Single-residue edits to a minibinder against an HNH domain-containing protein

The target, an HNH domain-containing protein from Salinivirgaceae, or possibly one domain of it: MNNFKCPKCDAYLNICDQIVLAAENEIGQHGLILLHQELGNYTVDFHEKFNVTQGEKLKLYCPACHKNLTSHKTDELAHIVMEDEDGTPFEIHFSKTKGEEATYKIEGKSVEYYGISHPKYLNFFNLSAIK

The starting design, a 67-residue minibinder: MNEKEILFLKILLLEPKRIEEFSDSDWIEIFGKVMGEDFEKDARRSLKEGKVKSFDEYINFLLKKAQ

In silico complex, binder last:
Amino acid sequence: MNNFKCPKCDAYLNICDQIVLAAENEIGQHGLILLHQELGNYTVDFHEKFNVTQGEKLKLYCPACHKNLTSHKTDELAHIVMEDEDGTPFEIHFSKTKGEEATYKIEGKSVEYYGISHPKYLNFFNLSAIK
Amino acid sequence: MNEKEILFLKILLLEPKRIEEFSDSDWIEIFGKVMGEDFEKDARRSLKEGKVKSFDEYINFLLKKAQ
Repeated sequence: MNNFKCPKCDAYLNICDQIVLAAENEIGQHGLILLHQELGNYTVDFHEKFNVTQGEKLKLYCPACHKNLTSHKTDELAHIVMEDEDGTPFEIHFSKTKGEEATYKIEGKSVEYYGISHPKYLNFFNLSAIK
Repeated sequence: MNEKEILFLKILLLEPKRIEEFSDSDWIEIFGKVMGEDFEKDARRSLKEGKVKSFDEYINFLLKKAQ
């Protein structure tokens, strides 16, 4: 079973089969967003009072330390840590935009990508340096 | 309860001040999506039967039992 952690405070972000993040939608409402922990599975859930519409860019925070999870790679992505069953850490960067299916799993110089929108942000992960 | 469930409950004792729009029922609904249907049923029963006065009190009760 993979574990997911905040890159700032090391708190676990996943429980059962979901990753739980604090979020703010574009109209300033706060809530929780529930992401599926399986990379490439873009199932999302949330309470109806905290509504997220297709194409909306969220602000995402660690629910434990409440630090902003924006990736240093680009303002369009969030960044969390994944540990596999052996304890090997990976950087996980994924789109903060509802409906945009782009995820990048990084170990050192190695990048694995998921989702139909993955081409959109590939240039931020040093793939062009391979040429 | 396992260590991740305990941490999750502790985290969500902090969020009510940031998410003022959520009632106890709203919190039970979102926790039910994470913790499962049995959790939701037990929380609602505990409030209905007056064993706890609020969702926060229910979470504190569970955390005490986990110690």

The site on the target included the strand residues Asn3, Val20, His30, Gly31, Leu32 and Leu34, and the loop residues Ala11, Tyr12, Asn14, Ile15, Asp45, Phe46, His47, Lys49, Pro63, Ala64 and His66. The binder faced it with its first two helices and the loop between them. All structures and outcomes here were computed, not measured. Each candidate carried one edit to the best design so far, called the incumbent.

Candidate 1. The edit was isoleucine 11 to valine, in the binder's first helix, where Ile11 rested against target Pro63. It made for an essentially unchanged binder in the prediction, and the starting design remained the incumbent. Val11 touched target Pro63 and Ala64. Valine is also branched and nonpolar, just one carbon smaller, which was probably enough to cover this small hydrophobic patch.

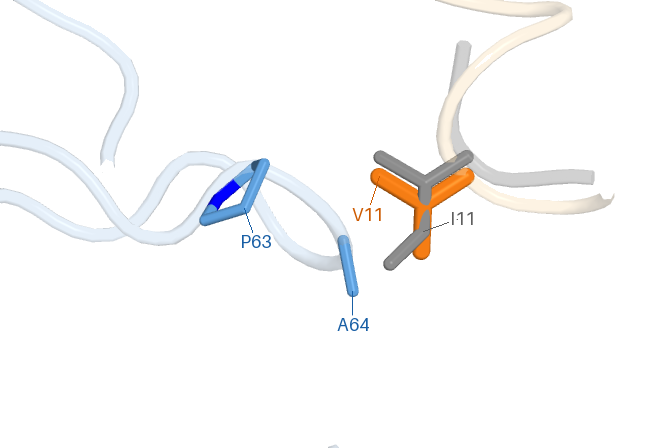
Isoleucine 11 to valine beside target Pro63 and Ala64, with the old side chain gray, the new one orange and target residues blue. Here and below, any dashes link polar atoms that lie close in one sampled model; the description keeps to bonds found in a majority of the models.

Candidate 2. Leucine 7 to lysine changed a first-helix residue that lay against target Tyr12. The variant was predicted to perform worse than the incumbent and was dropped. It had no reliable placement on the target, so its contacts could not be read. A flexible, charged lysine was presumably a poorer cover for the aromatic ring than a compact leucine.

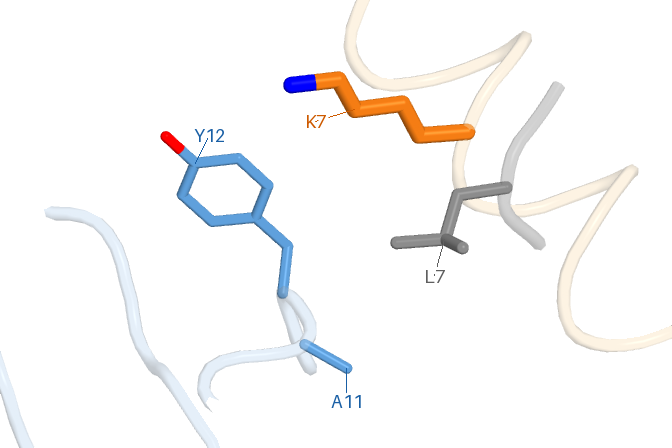
Leucine 7 to lysine, with target Ala11 and Tyr12.

Candidate 3. Lysine 33 to glutamine fell in the binder's second helix, where Lys33 leaned on target Leu34 and formed a salt bridge with target Asp45. The computation placed the edit far below the incumbent, and it was not kept. The bound arrangement was uncertain. Glutamine can form hydrogen bonds but has no charge, so loss of the ion pair was the likely cause.

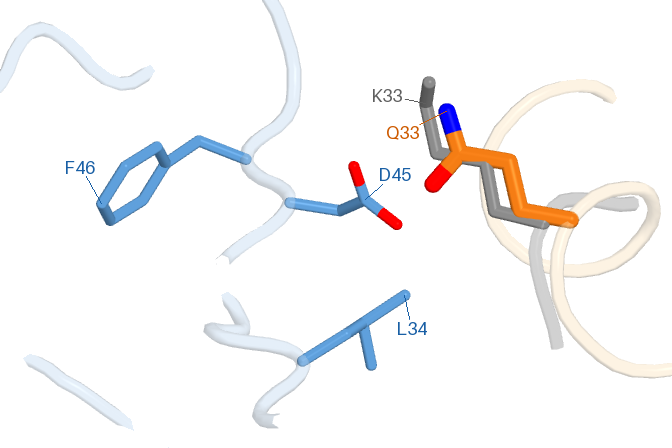
Lysine 33 to glutamine, with target Leu34, Asp45 and Phe46.

Candidate 4. Isoleucine 19 to lysine altered the loop between the binder's first two helices, where Ile19 sat on target His30 and Gly31. With this edit the modelled hold on the target loosened, and the incumbent stayed. No dependable pose emerged. Glycine leaves the face of a strand open for a neighbor to lie against, a role that probably suited a branched hydrocarbon better than a charged side chain.

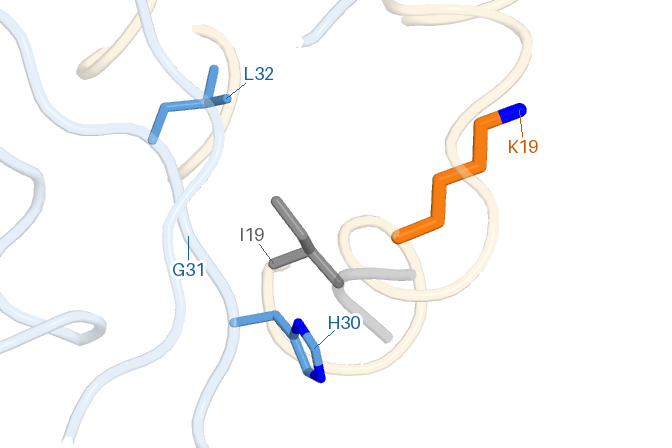
Isoleucine 19 to lysine, overlaid on the earlier design's pose, with target His30, Gly31 and Leu32.

Candidate 5. Phenylalanine 61 to tyrosine added a hydroxyl in the binder's fourth helix, at a position with no consistent target contact. Predicted binding was improved, and this candidate became the incumbent. Tyr61 also stayed clear of the target, so the contacts did not explain the gain. An effect on the binder's own fold was one possibility.

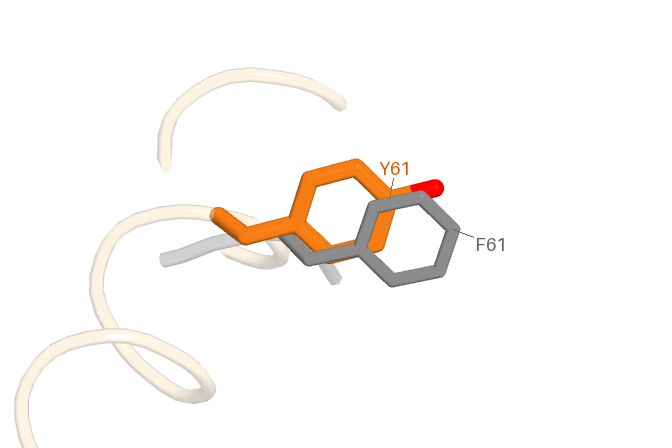
Phenylalanine 61 to tyrosine, with no target residue near enough to draw.

Candidate 6. Isoleucine 11 to glutamate returned to the binder position resting on target Pro63. The edit made for a worse binder in the prediction and was set aside. The complex could not be modelled with confidence. Since valine had been tolerated, the likely difficulty was a carboxylate, which is costly to shield from water, placed against a nonpolar patch.

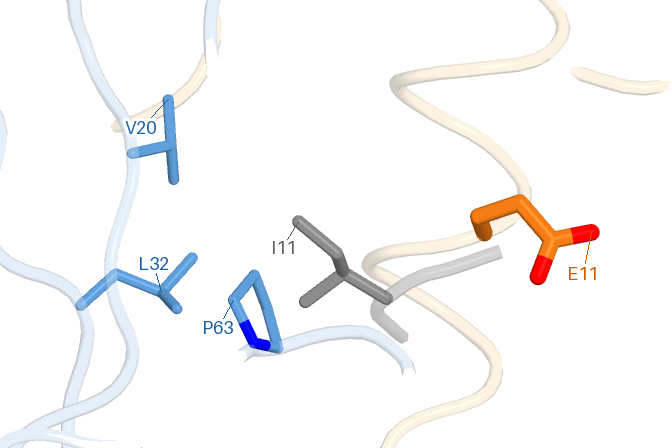
Isoleucine 11 to glutamate, with target Val20, Leu32 and Pro63.

Candidate 7. Glutamate 29 to aspartate shortened a second-helix side chain that lay against target His47 and hydrogen-bonded to it. The variant was predicted to perform worse than the incumbent and was not retained. Asp29 only grazed the histidine, although binder Val34 gained contact with target Val20. The charge was the same, so the missing methylene had probably left the carboxylate short of its partner.

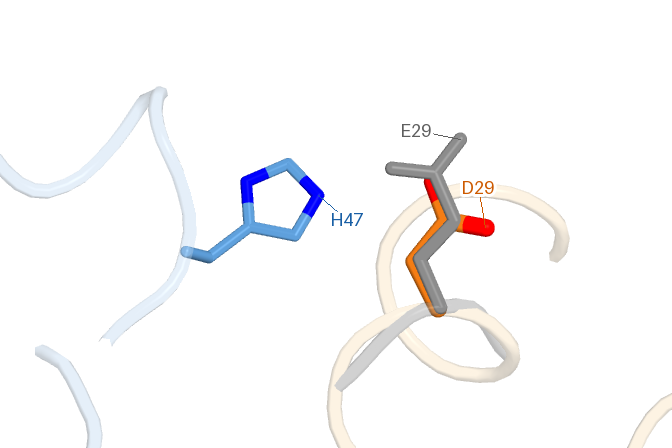
Glutamate 29 to aspartate, with target His47.

Candidate 8. Glutamate 29 to methionine put a nonpolar side chain of similar length in place of the binder's hydrogen bond to target His47. It ranked far below the incumbent in the computation and was discarded. Its position on the target was unresolved. Methionine has the reach but is a poor hydrogen-bond partner, suggesting that length alone was insufficient.

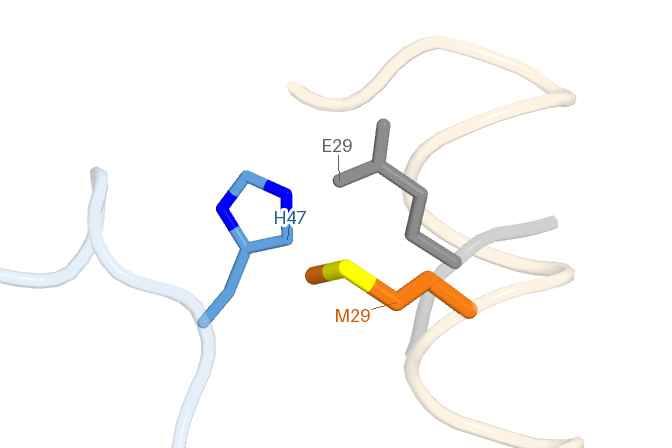
Glutamate 29 to methionine, with target His47.

Candidate 9. Glutamate 29 to serine set a small hydroxyl side chain at the same binder position, facing target His47. The predicted hold on the target loosened, and Glu29 stayed. Again there was no trustworthy pose. Serine is polar but short, and together the edits here suggested a need for both reach and a good hydrogen-bonding tip.

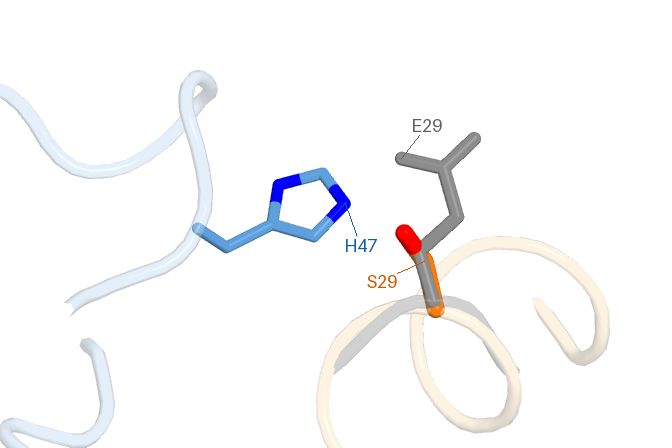
Glutamate 29 to serine, with target His47.

Candidate 10. Phenylalanine 31 to leucine changed a second-helix residue that had no persistent contact with the target. Predicted binding was greatly improved, and the new incumbent carried both Leu31 and Tyr61. Leu31 made no regular target contact either, but other binder residues changed theirs. Relative to the previous incumbent, Asp26 gained a hydrogen bond to target His47, Val34 gained contact with target Val20, and Met35 met target Ile15. Binder Ile30 came away from target Leu32, Leu34 and Phe46. The smaller side chain may have let the second helix settle differently, though the gain could not be assigned to any one contact.

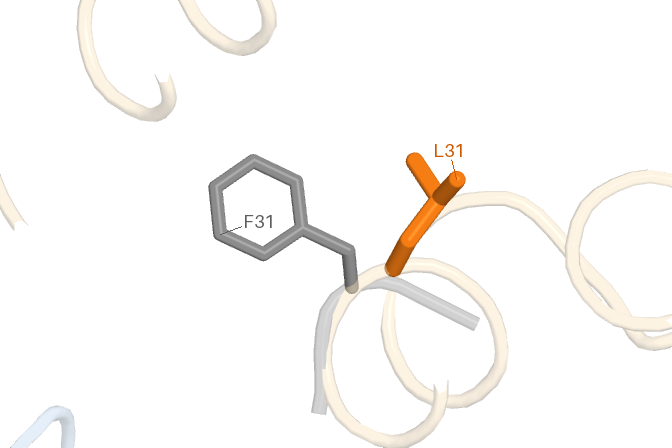
Phenylalanine 31 to leucine, with no target residue within drawing range.

Candidate 11. Isoleucine 11 to tyrosine brought an aromatic ring to a binder position that now touched target Pro63 and Ala64. The edit made for a much worse binder in the prediction and was rejected. Tyr11 kept those contacts and added a hydrogen bond to the backbone of target Tyr12. However, binder Glu3 lost target Tyr12, binder Leu7 lost target Ala11, and binder Met35 lost target Ile15. The ring was probably too bulky for a spot that accepted isoleucine and valine, and the new hydrogen bond did not compensate.

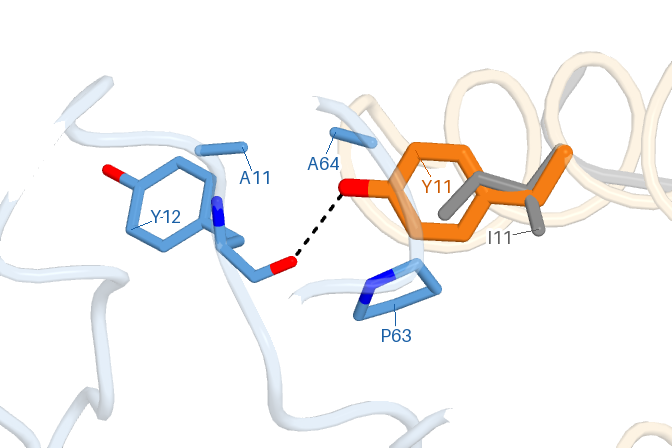
Isoleucine 11 to tyrosine, with target Ala11, Tyr12, Pro63 and Ala64.

Candidate 12. Lysine 33 to glutamate reversed the charge of the binder residue that touched target Leu34 and paired with target Asp45. The variant was predicted to perform far worse than the incumbent, and Lys33 stayed. Glu33 still touched the leucine but put a negative charge near the aspartate. Binder Glu29 also lost its packing against target His47, and binder Val34 lost target Val20. Repulsion may have contributed, but neutral glutamine had also fared very poorly, pointing to the missing positive charge as the common cause.

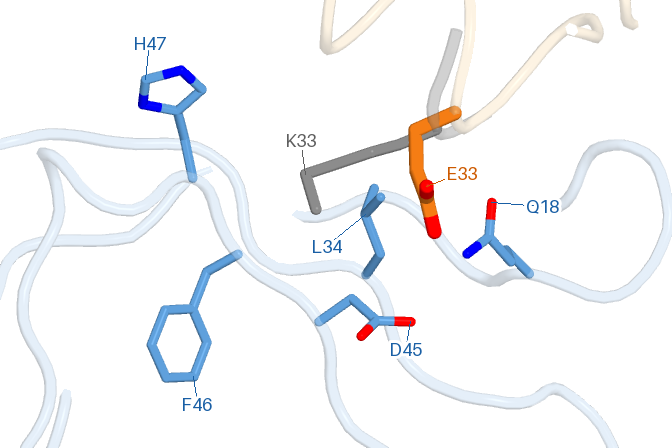
Lysine 33 to glutamate, with target Gln18, Leu34, Asp45, Phe46 and His47.

Candidate 13. Methionine 35 to alanine trimmed a second-helix side chain that reached target Ile15. The computation placed it far below the incumbent, and it was dropped. Ala35 had no lasting target contact, and the neighboring binder Val34 lost target Val20. The long nonpolar side chain had probably helped to complete this hydrophobic cluster, or to support the helix beside it.

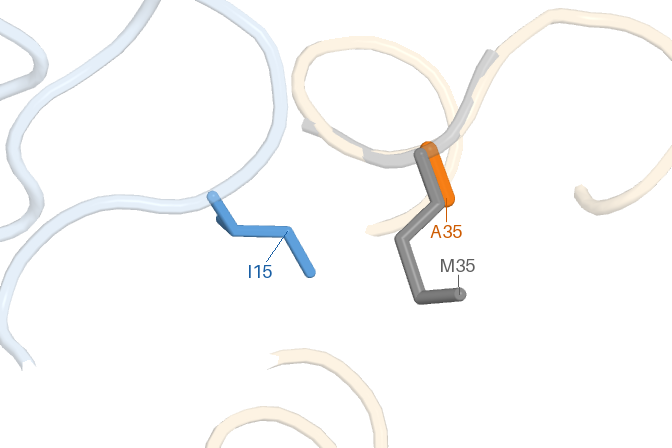
Methionine 35 to alanine, with target Ile15.

Candidate 14. Arginine 18 to valine came at the end of the binder's first helix, where Arg18 lay along target His66 and hydrogen-bonded to it. The modelled hold on the target loosened sharply, and the edit was not kept. Val18 touched the histidine but could not hydrogen-bond through its side chain. Binder Phe22 gained target Gly31 and binder Trp27 gained target Leu32, while binder Met35 lost target Ile15. Losing the long polar side chain seemed to have shifted the fit, at a cost the added nonpolar contacts did not repay.

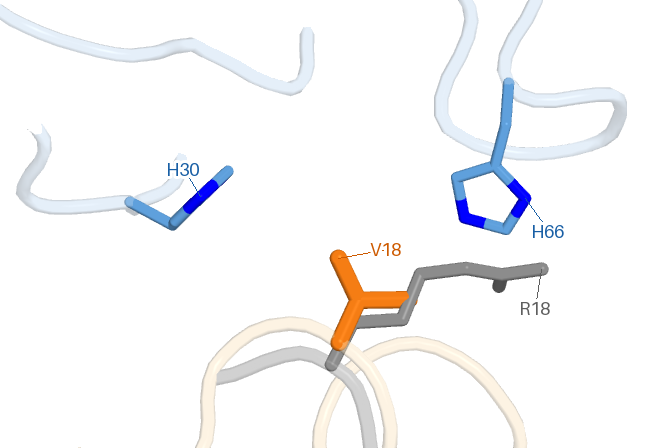
Arginine 18 to valine, with target His30 and His66.

Candidate 15. Proline 16 to methionine changed a residue late in the binder's first helix that had no regular contact with the target. Predicted binding was improved, and Met16 joined Leu31 and Tyr61 in a new incumbent. Met16 did not engage the target, and binder Glu15 lost a hydrogen bond to target His66, so the contacts offered no explanation. Proline lacks the backbone amide hydrogen used in helical hydrogen bonding, and replacing it may have steadied the helix.

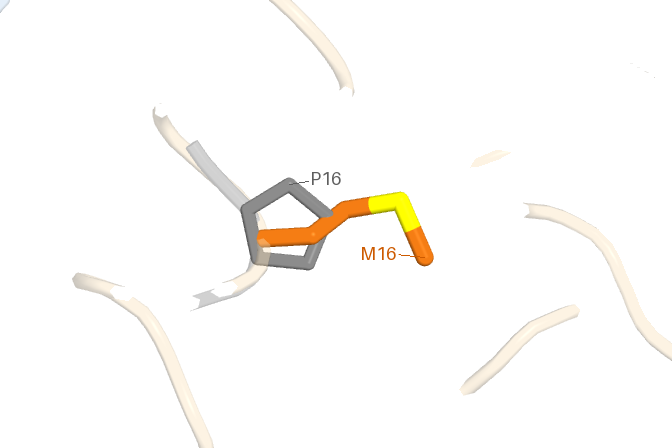
Proline 16 to methionine, with no target residue close enough to show.

Candidate 16. Lysine 4 to tyrosine lay near the start of the binder's first helix, where Lys4 hydrogen-bonded to target Asn3 and touched target Tyr12 and Asn14. The edit made for about the same binder in the prediction, and the incumbent stayed. Tyr4 kept those interactions and extended its packing to target Met1, Asn3 and Ile15. The broader contact brought no evident benefit, and the lysine's charge appeared dispensable.

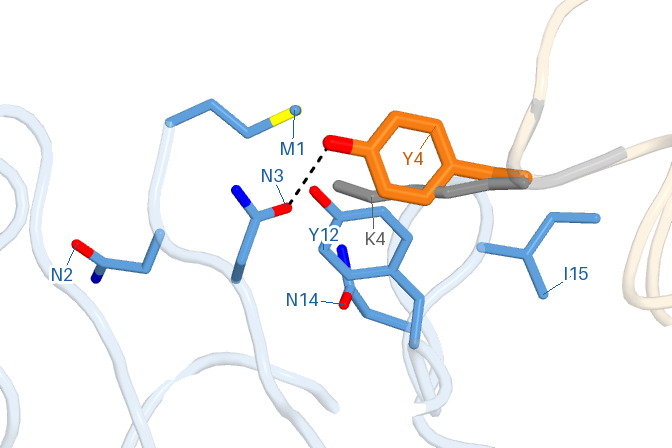
Lysine 4 to tyrosine, with target Met1, Asn2, Asn3, Tyr12, Asn14 and Ile15.

The best design overall was candidate 15, carrying Met16, Leu31 and Tyr61. It had a confidently modelled interface and was predicted to bind far better than the starting design.

Its sequence was: MNEKEILFLKILLLEMKRIEEFSDSDWIEILGKVMGEDFEKDARRSLKEGKVKSFDEYINYLLKKAQ

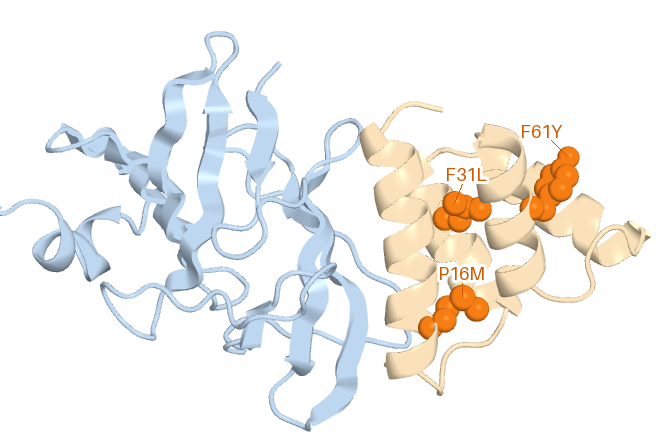
The whole final complex, with the target pale blue, the binder pale orange and the side chains that differ from the start as orange spheres.

Against this target, the predictions favored nonpolar packing supported by well-placed polar side chains. Binder position 33 needed a positive charge for target Asp45, position 29 the reach and carboxylate of glutamate for target His47, and position 18 apparently a long hydrogen-bonding side chain for target His66. Nonpolar residues were preferred at binder position 7 against target Tyr12 and at position 19 over target His30 and Gly31. Position 11 suited isoleucine or valine against target Pro63 and Ala64. Position 35 favored methionine over alanine, although its contact with target Ile15 was not consistent in the final model. Position 4 accepted lysine or tyrosine, both hydrogen-bonding to target Asn3.

Other binder residues contributed to the final interface but were never edited. Among them, Phe8 and Val34 covered target Ile15 and Val20, Phe22 and Ile30 lay against target His47, and Asp26 bonded to target His47 and Lys49.

The predictions disfavored charge at binder positions 7, 11 and 19, an aromatic ring at 11, loss of the positive charge at 33, and shorter side chains at 18, 29 and 35. Every predicted gain came from a position with no consistent target contact, which favored preserving the contacting side chains and adjusting the binder behind them.